Nanobody variants against a Burkholderiaceae non-heme iron oxygenase ferredoxin subunit

Target, the ferredoxin subunit (possibly a single domain of it): MTEQRRQVATLDQVEEGETLRVELGDNALCLYRIQGEVYATDDLCTHGQASLADGLIIDGALIECPLHEGAFDIRTGAPARAPCKLALKRYAVHVEDDAVFVEL

Starting binder, a 118-residue nanobody: EVQLVESGGGLVQPGGSLTLSCAASGFTFSIAILAWYRQAPGKKRELVAGVSISGYKKYMDSVKGRFTISRDNAKNSVYLQMNSLRAEDTAVYYCAAKLRFLFGKRYWGQGTLVTVSS

Predicted complex (target, then binder):
Amino acid sequence: MTEQRRQVATLDQVEEGETLRVELGDNALCLYRIQGEVYATDDLCTHGQASLADGLIIDGALIECPLHEGAFDIRTGAPARAPCKLALKRYAVHVEDDAVFVEL
Amino acid sequence: EVQLVESGGGLVQPGGSLTLSCAASGFTFSIAILAWYRQAPGKKRELVAGVSISGYKKYMDSVKGRFTISRDNAKNSVYLQMNSLRAEDTAVYYCAAKLRFLFGKRYWGQGTLVTVSS
């Protein structure tokens, strides 16, 4: 399967402990920075119609959904707290010379 | 109109304590994520502490055990209790709010200066 790497942000745009929503055509991603590392998932919460970029990164590496207080593991996309049950799609991230790339 | 008004900044000696307050209006406070950021001269603004809608709290590593964020939904206010202050805590402190359906946008206060100096 041929993956294409796309620049979605600069590293300065993804602040430590923060989220960043990125629009990619018909889809949106949420980027996260945790202890210097950048992660990416779909921005839409799998439980409800909420943007994860509106949430808070909690307990080191969980993203809390702002609508129903469920949470996901940012590193794996796995649901971590009810009512969230379905995993987020996560994307591989590469950082080169302050550019943040995601494999789509 | 969304407004966030910080107060409580000032000059304090190392090891001292200070309480920052942020009074909010113009949005439904109980469903917002509230946070404190700080910016020292020549540095990027950084997240100090946050409190989620569910009441979960987070802190940057350097302030854990010294600072406490709290929110009072009845008073539309968020607070930062700062204990054991160090010179490195000197900065302008900003209250911020994230609201649902704004796709990560934050509202910001004007800031309050905290100076830790002997």

The site combines an exposed nonpolar patch (target Leu56, Ile57, Ile58, Pro66 and Leu67) with the target's acidic Glu18, Asp54, Glu64 and Glu69. The binder's CDR2 lies over the patch, its CDR3 runs past target Asp54, and its framework meets target Glu18. Numbering is sequential along each chain and follows no antibody scheme. All structures and outcomes here are computed, and none is measured. Each variant is built on and compared with the template, the best design so far.

1. Binder lysine 58 to arginine in CDR2, together with arginine 100 to proline in CDR3, outperforms the starting design in silico. Lys58 hydrogen-bonds to the backbone of target Gly17 and Ile57 and rests on target Leu56 and Ile57, whereas Arg58 only rests on Ile57. Pro100 gives up arginine's bond to the target Pro66 backbone but stays against target Leu67. Nearby, binder Phe101 now reaches Leu67, and the binder Leu102 backbone bonds to target Asp54. Proline may stiffen CDR3 in a useful shape, though neither change is tested alone. Both enter the template.

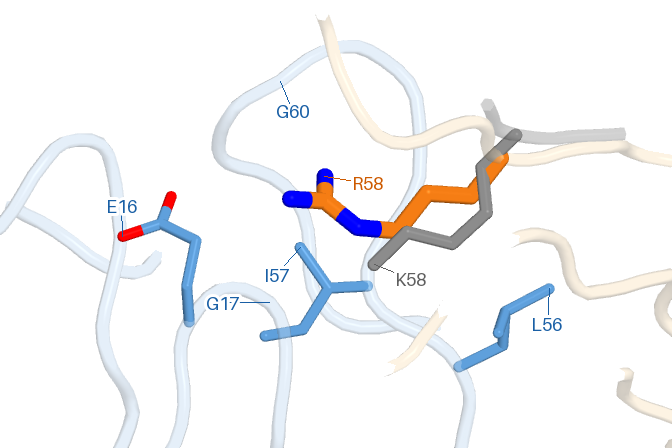
Lysine 58 to arginine, with the old side chain gray, the new one orange, and target residues including Gly17, Leu56 and Ile57 blue. These views use one predicted model apiece and draw its polar contacts as dashes; only those that persist from model to model count as bonds in the text.

2. Binder serine 52 to arginine in CDR2 ranks far worse. Ser52 sits against target Leu56 and hydrogen-bonds to target Glu64. The variant cannot be placed reliably on the target, so its contacts are unknown. Arginine is probably too long for the space, despite the nearby negative charge.

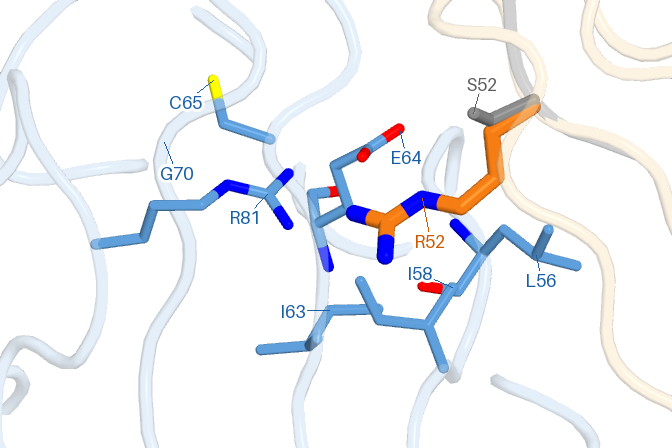
Serine 52 to arginine, laid onto the template's pose, among target Leu56, Ile58, Glu64 and Arg81.

3. Binder isoleucine 33 to valine in CDR1 ranks about level with the template. Ile33 covers target Gly55 and Leu56, while the shorter valine meets target Leu56 and Pro66 in a shifted pose. CDR2 gains hydrogen bonds to the backbone of target Pro66 and Leu67, but binder Tyr37 leaves target Glu18. These gains and losses appear to cancel, and Ile33 stays.

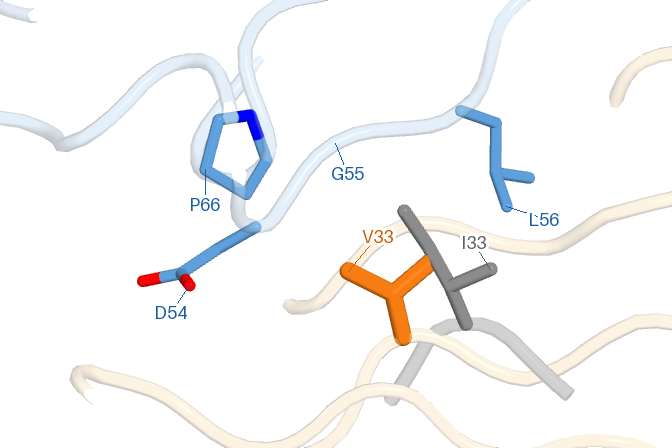
Isoleucine 33 to valine, beside target Gly55, Leu56 and Pro66.

4. Binder arginine 58 back to lysine, with lysine 105 to alanine in CDR3, is disfavored by the calculation. Lys58 recovers its bonds to the backbone of target Gly17 and Ile57, and position 105 only grazes target Asp54 with either side chain. Binder Lys44 loses its salt bridge to target Glu15. The contacts at the changed positions do not explain the decline, and it cannot be assigned to either change alone.

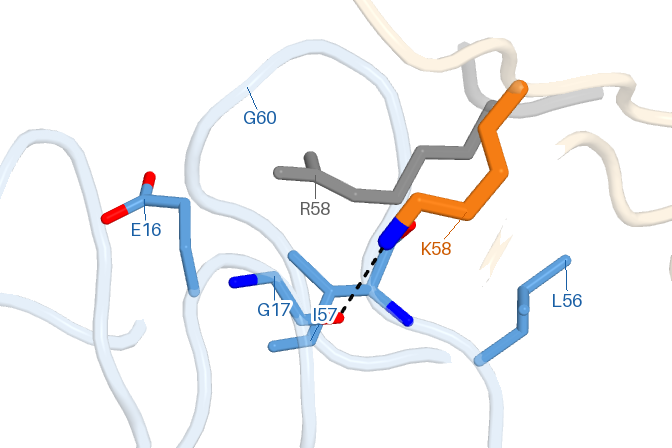
Arginine 58 to lysine, near target Gly17, Leu56 and Ile57.

5. With binder proline 100 to alanine and phenylalanine 103 to glycine, both in CDR3, the design ranks worse. Ala100 loses proline's contact with target Leu67. Phe103 lies against target Arg21 and Ser51 and bonds through its backbone to target Asp54, whereas Gly103 offers only a main-chain bond to Arg21. The pose shifts, separating binder Tyr37 from target Glu18. Lost packing and a more flexible loop are both plausible causes.

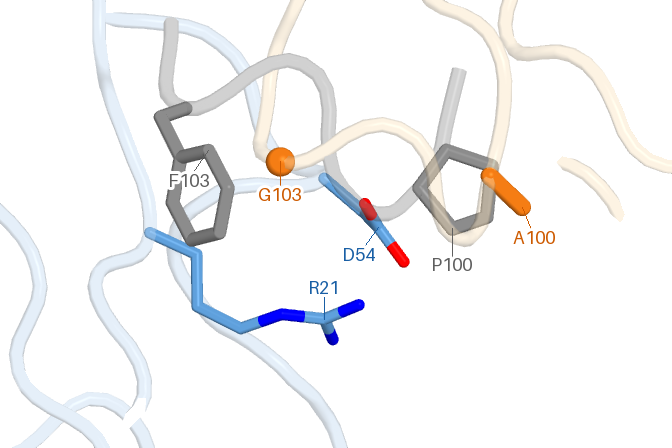
Proline 100 to alanine and phenylalanine 103 to glycine, with the old binder laid onto the new pose, near target Arg21 and Asp54.

6. Binder isoleucine 33 to valine, now paired with phenylalanine 101 to tyrosine in CDR3, leaves the ranking essentially unchanged. Phe101 touches target Leu67 and makes a backbone bond to target Asp54, and the more polar Tyr101 keeps neither. The pose shifts much as with valine alone, gaining contact with target Pro66 at the expense of target Glu18. That arrangement may depend less on position 101. Neither change is kept.

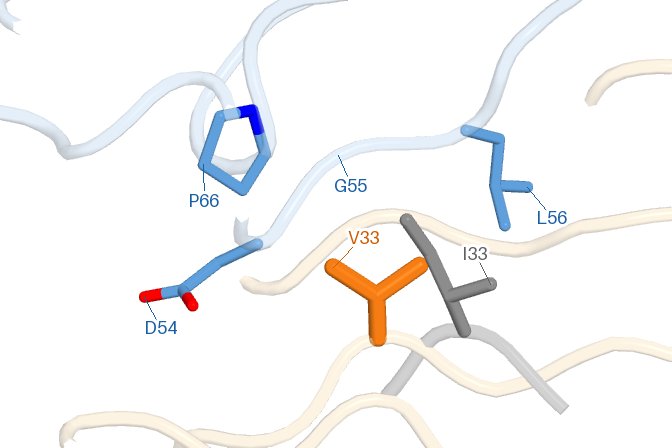
Isoleucine 33 to valine in the paired variant, with target Asp54, Gly55, Leu56 and Pro66.

7. Binder serine 54 to lysine in CDR2 is neither favored nor disfavored. Serine rests against target Glu69, and lysine keeps that contact while adding a salt bridge. The attraction may be offset by the cost of ordering a long side chain and stripping water from the charges. Ser54 stays.

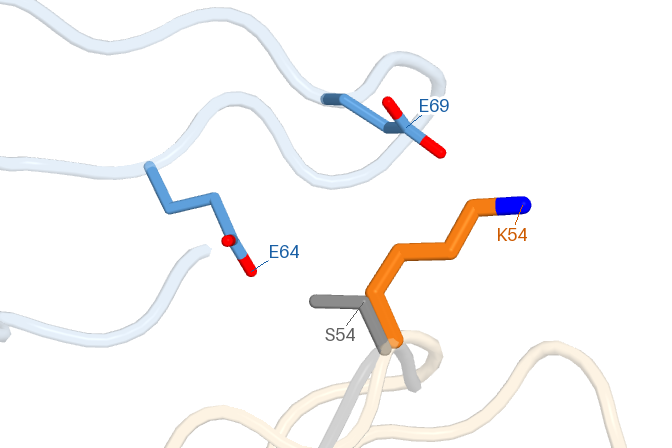
Serine 54 to lysine, beside target Glu64 and Glu69.

8. Binder leucine 99 to tyrosine plus phenylalanine 103 to asparagine, both in CDR3, underperforms in silico by a wide margin. In the template, Leu99 hardly reaches target Asp54, while Phe103 covers target Arg21 and Ser51. No dependable pose emerges for the variant. Loss of the Phe103 ring is shared with variant 5, which suggests that it matters, but the bulkier Tyr99 could also disturb the loop.

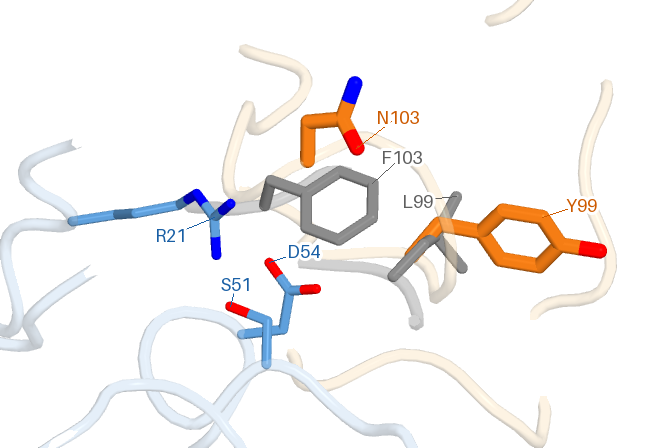
Leucine 99 to tyrosine and phenylalanine 103 to asparagine, laid onto the template's pose, with target Arg21, Ser51 and Asp54.

9. The calculation favors binder arginine 58 to glutamine. Where arginine touches only target Ile57, glutamine also lies against target Leu56 and hydrogen-bonds to the target Gly17 backbone. A shorter, neutral amide seems well suited to a spot where exposed backbone borders nonpolar side chains, since it can donate a hydrogen bond without burying a charge. Gln58 joins the template.

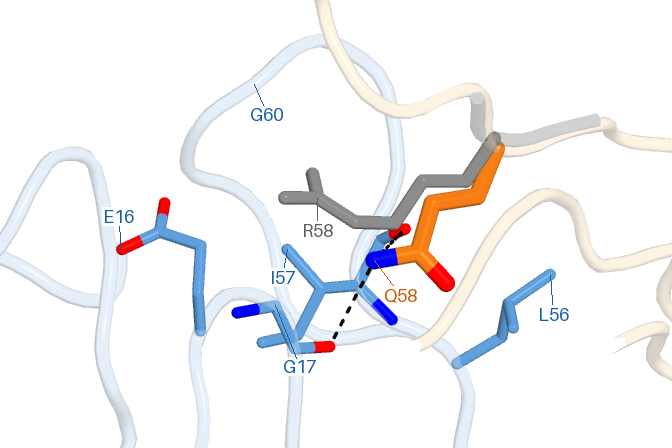
Arginine 58 to glutamine, near target Gly17, Leu56 and Ile57.

10. Binder tyrosine 56 to glycine in CDR2 ranks better. The tyrosine ring leans on target Ile58 and Arg81, while glycine only skims target Leu56 and Ile58. Elsewhere in the loop, binder Ile53 gains contact with target Leu67. Removing the ring, or allowing backbone angles that glycine adopts most easily, may let CDR2 settle more comfortably. Gly56 is carried forward.

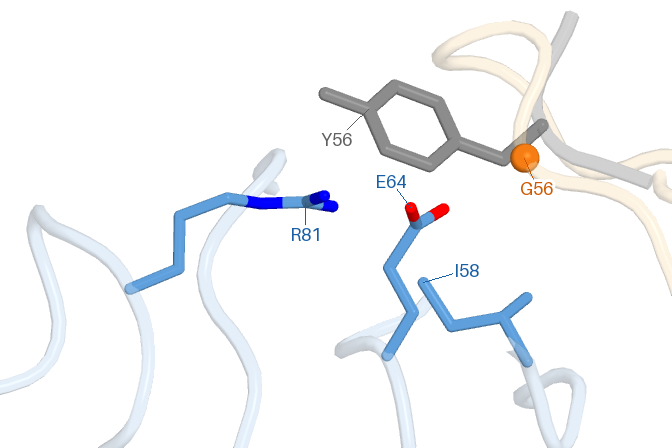
Tyrosine 56 to glycine, with target Ile58, Glu64 and Arg81.

11. Binder serine 54 to aspartate is strongly disfavored by the calculation. In the current template, Ser54 hydrogen-bonds to target Glu64 and touches target Glu69. Aspartate loses that bond and sets a negative charge close to Glu69, while binder Ser52 and Ile53 lose their packing on target Leu56 and Leu67, respectively. Because the larger lysine is tolerated here in variant 7, repulsion is a likelier cause than size.

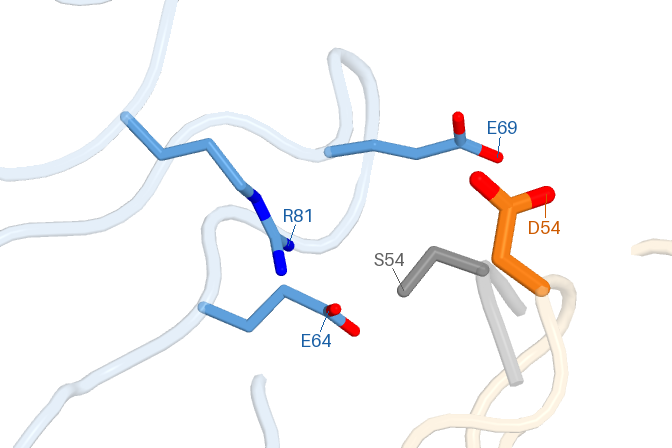
Serine 54 to aspartate, with target Glu64, Glu69 and Arg81.

12. Binder serine 54 to histidine ranks on a par with the template. Histidine trades the bond to target Glu64 for contact with target His68 and remains against target Glu69, while binder Ile53 comes away from target Leu67. The serine hydrogen bond thus looks replaceable, which supports charge as the problem with aspartate. The template keeps serine.

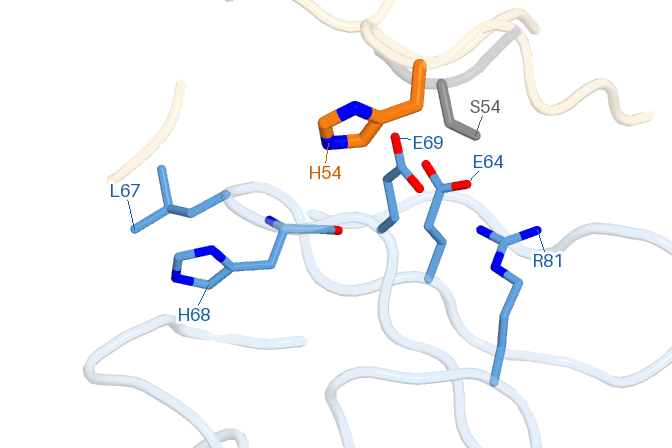
Serine 54 to histidine, among target Glu64, Leu67, His68 and Glu69.

13. Changing binder leucine 102 to glycine in CDR3 makes little difference to the ranking. Leucine has only marginal contact with target Asp54 in this template, and glycine bonds to it through the backbone. Binder Arg106 gains a bond to the target Thr19 backbone as binder Ile53 loses target Leu67. The leucine side chain appears to contribute little, and the change is not adopted.

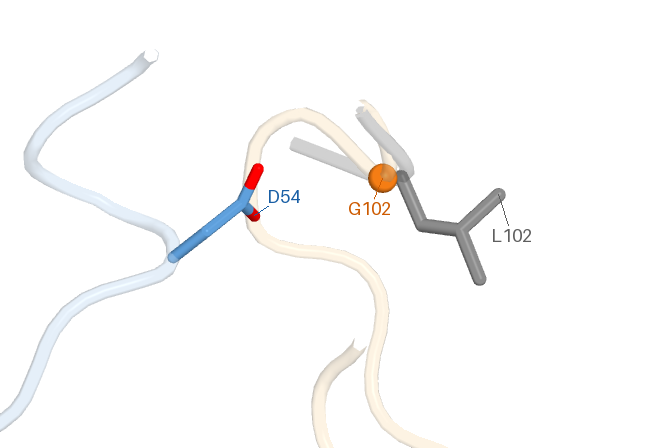
Leucine 102 to glycine, next to target Asp54.

14. Binder lysine 98 to asparagine in CDR3 ranks far worse. Lys98 extends along target Asp54 and hydrogen-bonds to the backbone of target Ala53 and Gly55. Asparagine loses those bonds and scarcely reaches Asp54. Although its amide can donate hydrogen bonds, it is probably too short, and it lacks the positive charge that suits this acidic neighborhood.

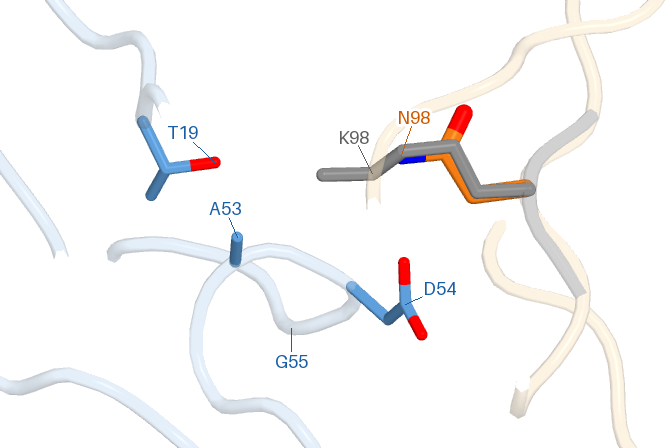
Lysine 98 to asparagine, near target Thr19, Ala53, Asp54 and Gly55.

15. Binder glycine 56 to valine underperforms the template in silico. Valine fills out against target Ile58, which glycine only brushes. However, binder Ile53 loses target Leu67, and binder Gln58 moves its hydrogen bond from the backbone of target Gly17 to that of target Ile57. Since tyrosine and valine both rank below glycine, room or backbone freedom seems worth more here than direct packing.

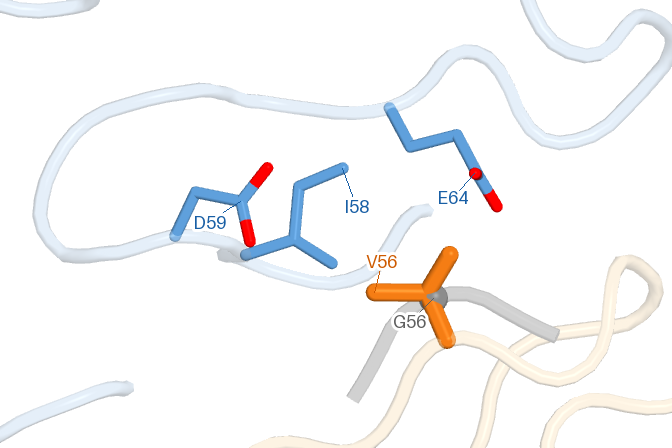
Glycine 56 to valine, beside target Ile58, Asp59 and Glu64.

16. Binder lysine 98 to phenylalanine is disfavored by the calculation. The ring makes only glancing contact with target Asp54, Gly55 and Leu56 and cannot replace lysine's hydrogen bonds. Binder Arg106 also loses its salt bridge to target Glu18, though it gains a bond to the target Ala53 backbone. Taken with asparagine, this suggests that position 98 needs both reach and a charged, hydrogen-bonding tip.

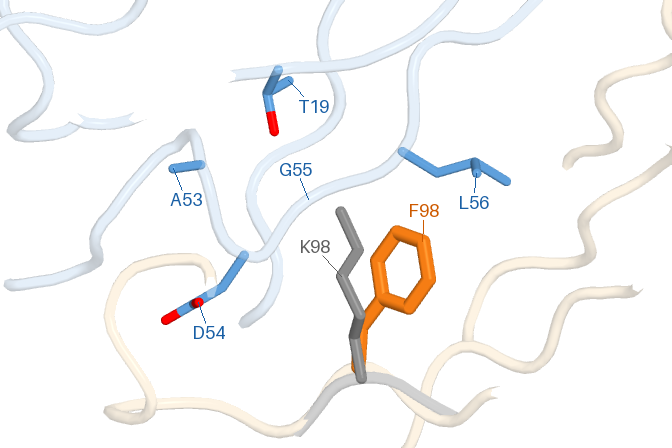
Lysine 98 to phenylalanine, with target Ala53, Asp54, Gly55 and Leu56.

The best design overall is variant 10, which differs from the start by tyrosine 56 to glycine, lysine 58 to glutamine and arginine 100 to proline. It ranks far better than the start, and its interface is predicted with confidence.

Its sequence: EVQLVESGGGLVQPGGSLTLSCAASGFTFSIAILAWYRQAPGKKRELVAGVSISGGKQYMDSVKGRFTISRDNAKNSVYLQMNSLRAEDTAVYYCAAKLPFLFGKRYWGQGTLVTVSS

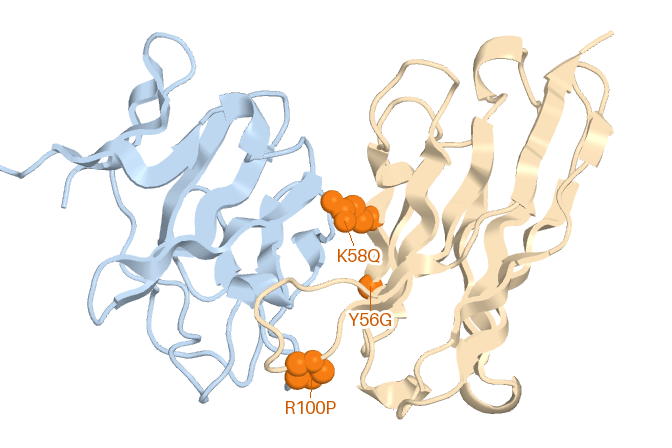
The whole final complex, with the target pale blue, the binder pale orange, and the side chains that differ from the start as orange spheres.

The predictions favor a binder whose CDR3 closes around target Asp54. Binder Lys98 supplies a long, positive donor for the neighboring target backbone, and the main chain of binder Phe101, Phe103 and Gly104 bonds to Asp54 itself. Binder Pro100 against target Leu67 and an aromatic ring at binder 103 against target Arg21 and Ser51 also appear preferred, although that evidence comes only from paired changes. Binder Tyr37, Leu47 and Arg106 engage target Glu18 in the model but are not varied.

Over the nonpolar patch, the predictions favor a compact CDR2, with a small serine at binder 52, glycine at 56 and neutral glutamine at 58. Binder position 54 accepts serine, lysine or histidine, position 33 accepts isoleucine or valine, and position 102 can do without a side chain. The calculations argue against a negative charge beside target Glu64 and Glu69, a long arginine at binder 52, added bulk at binder 56, and a short or nonpolar replacement for binder Lys98.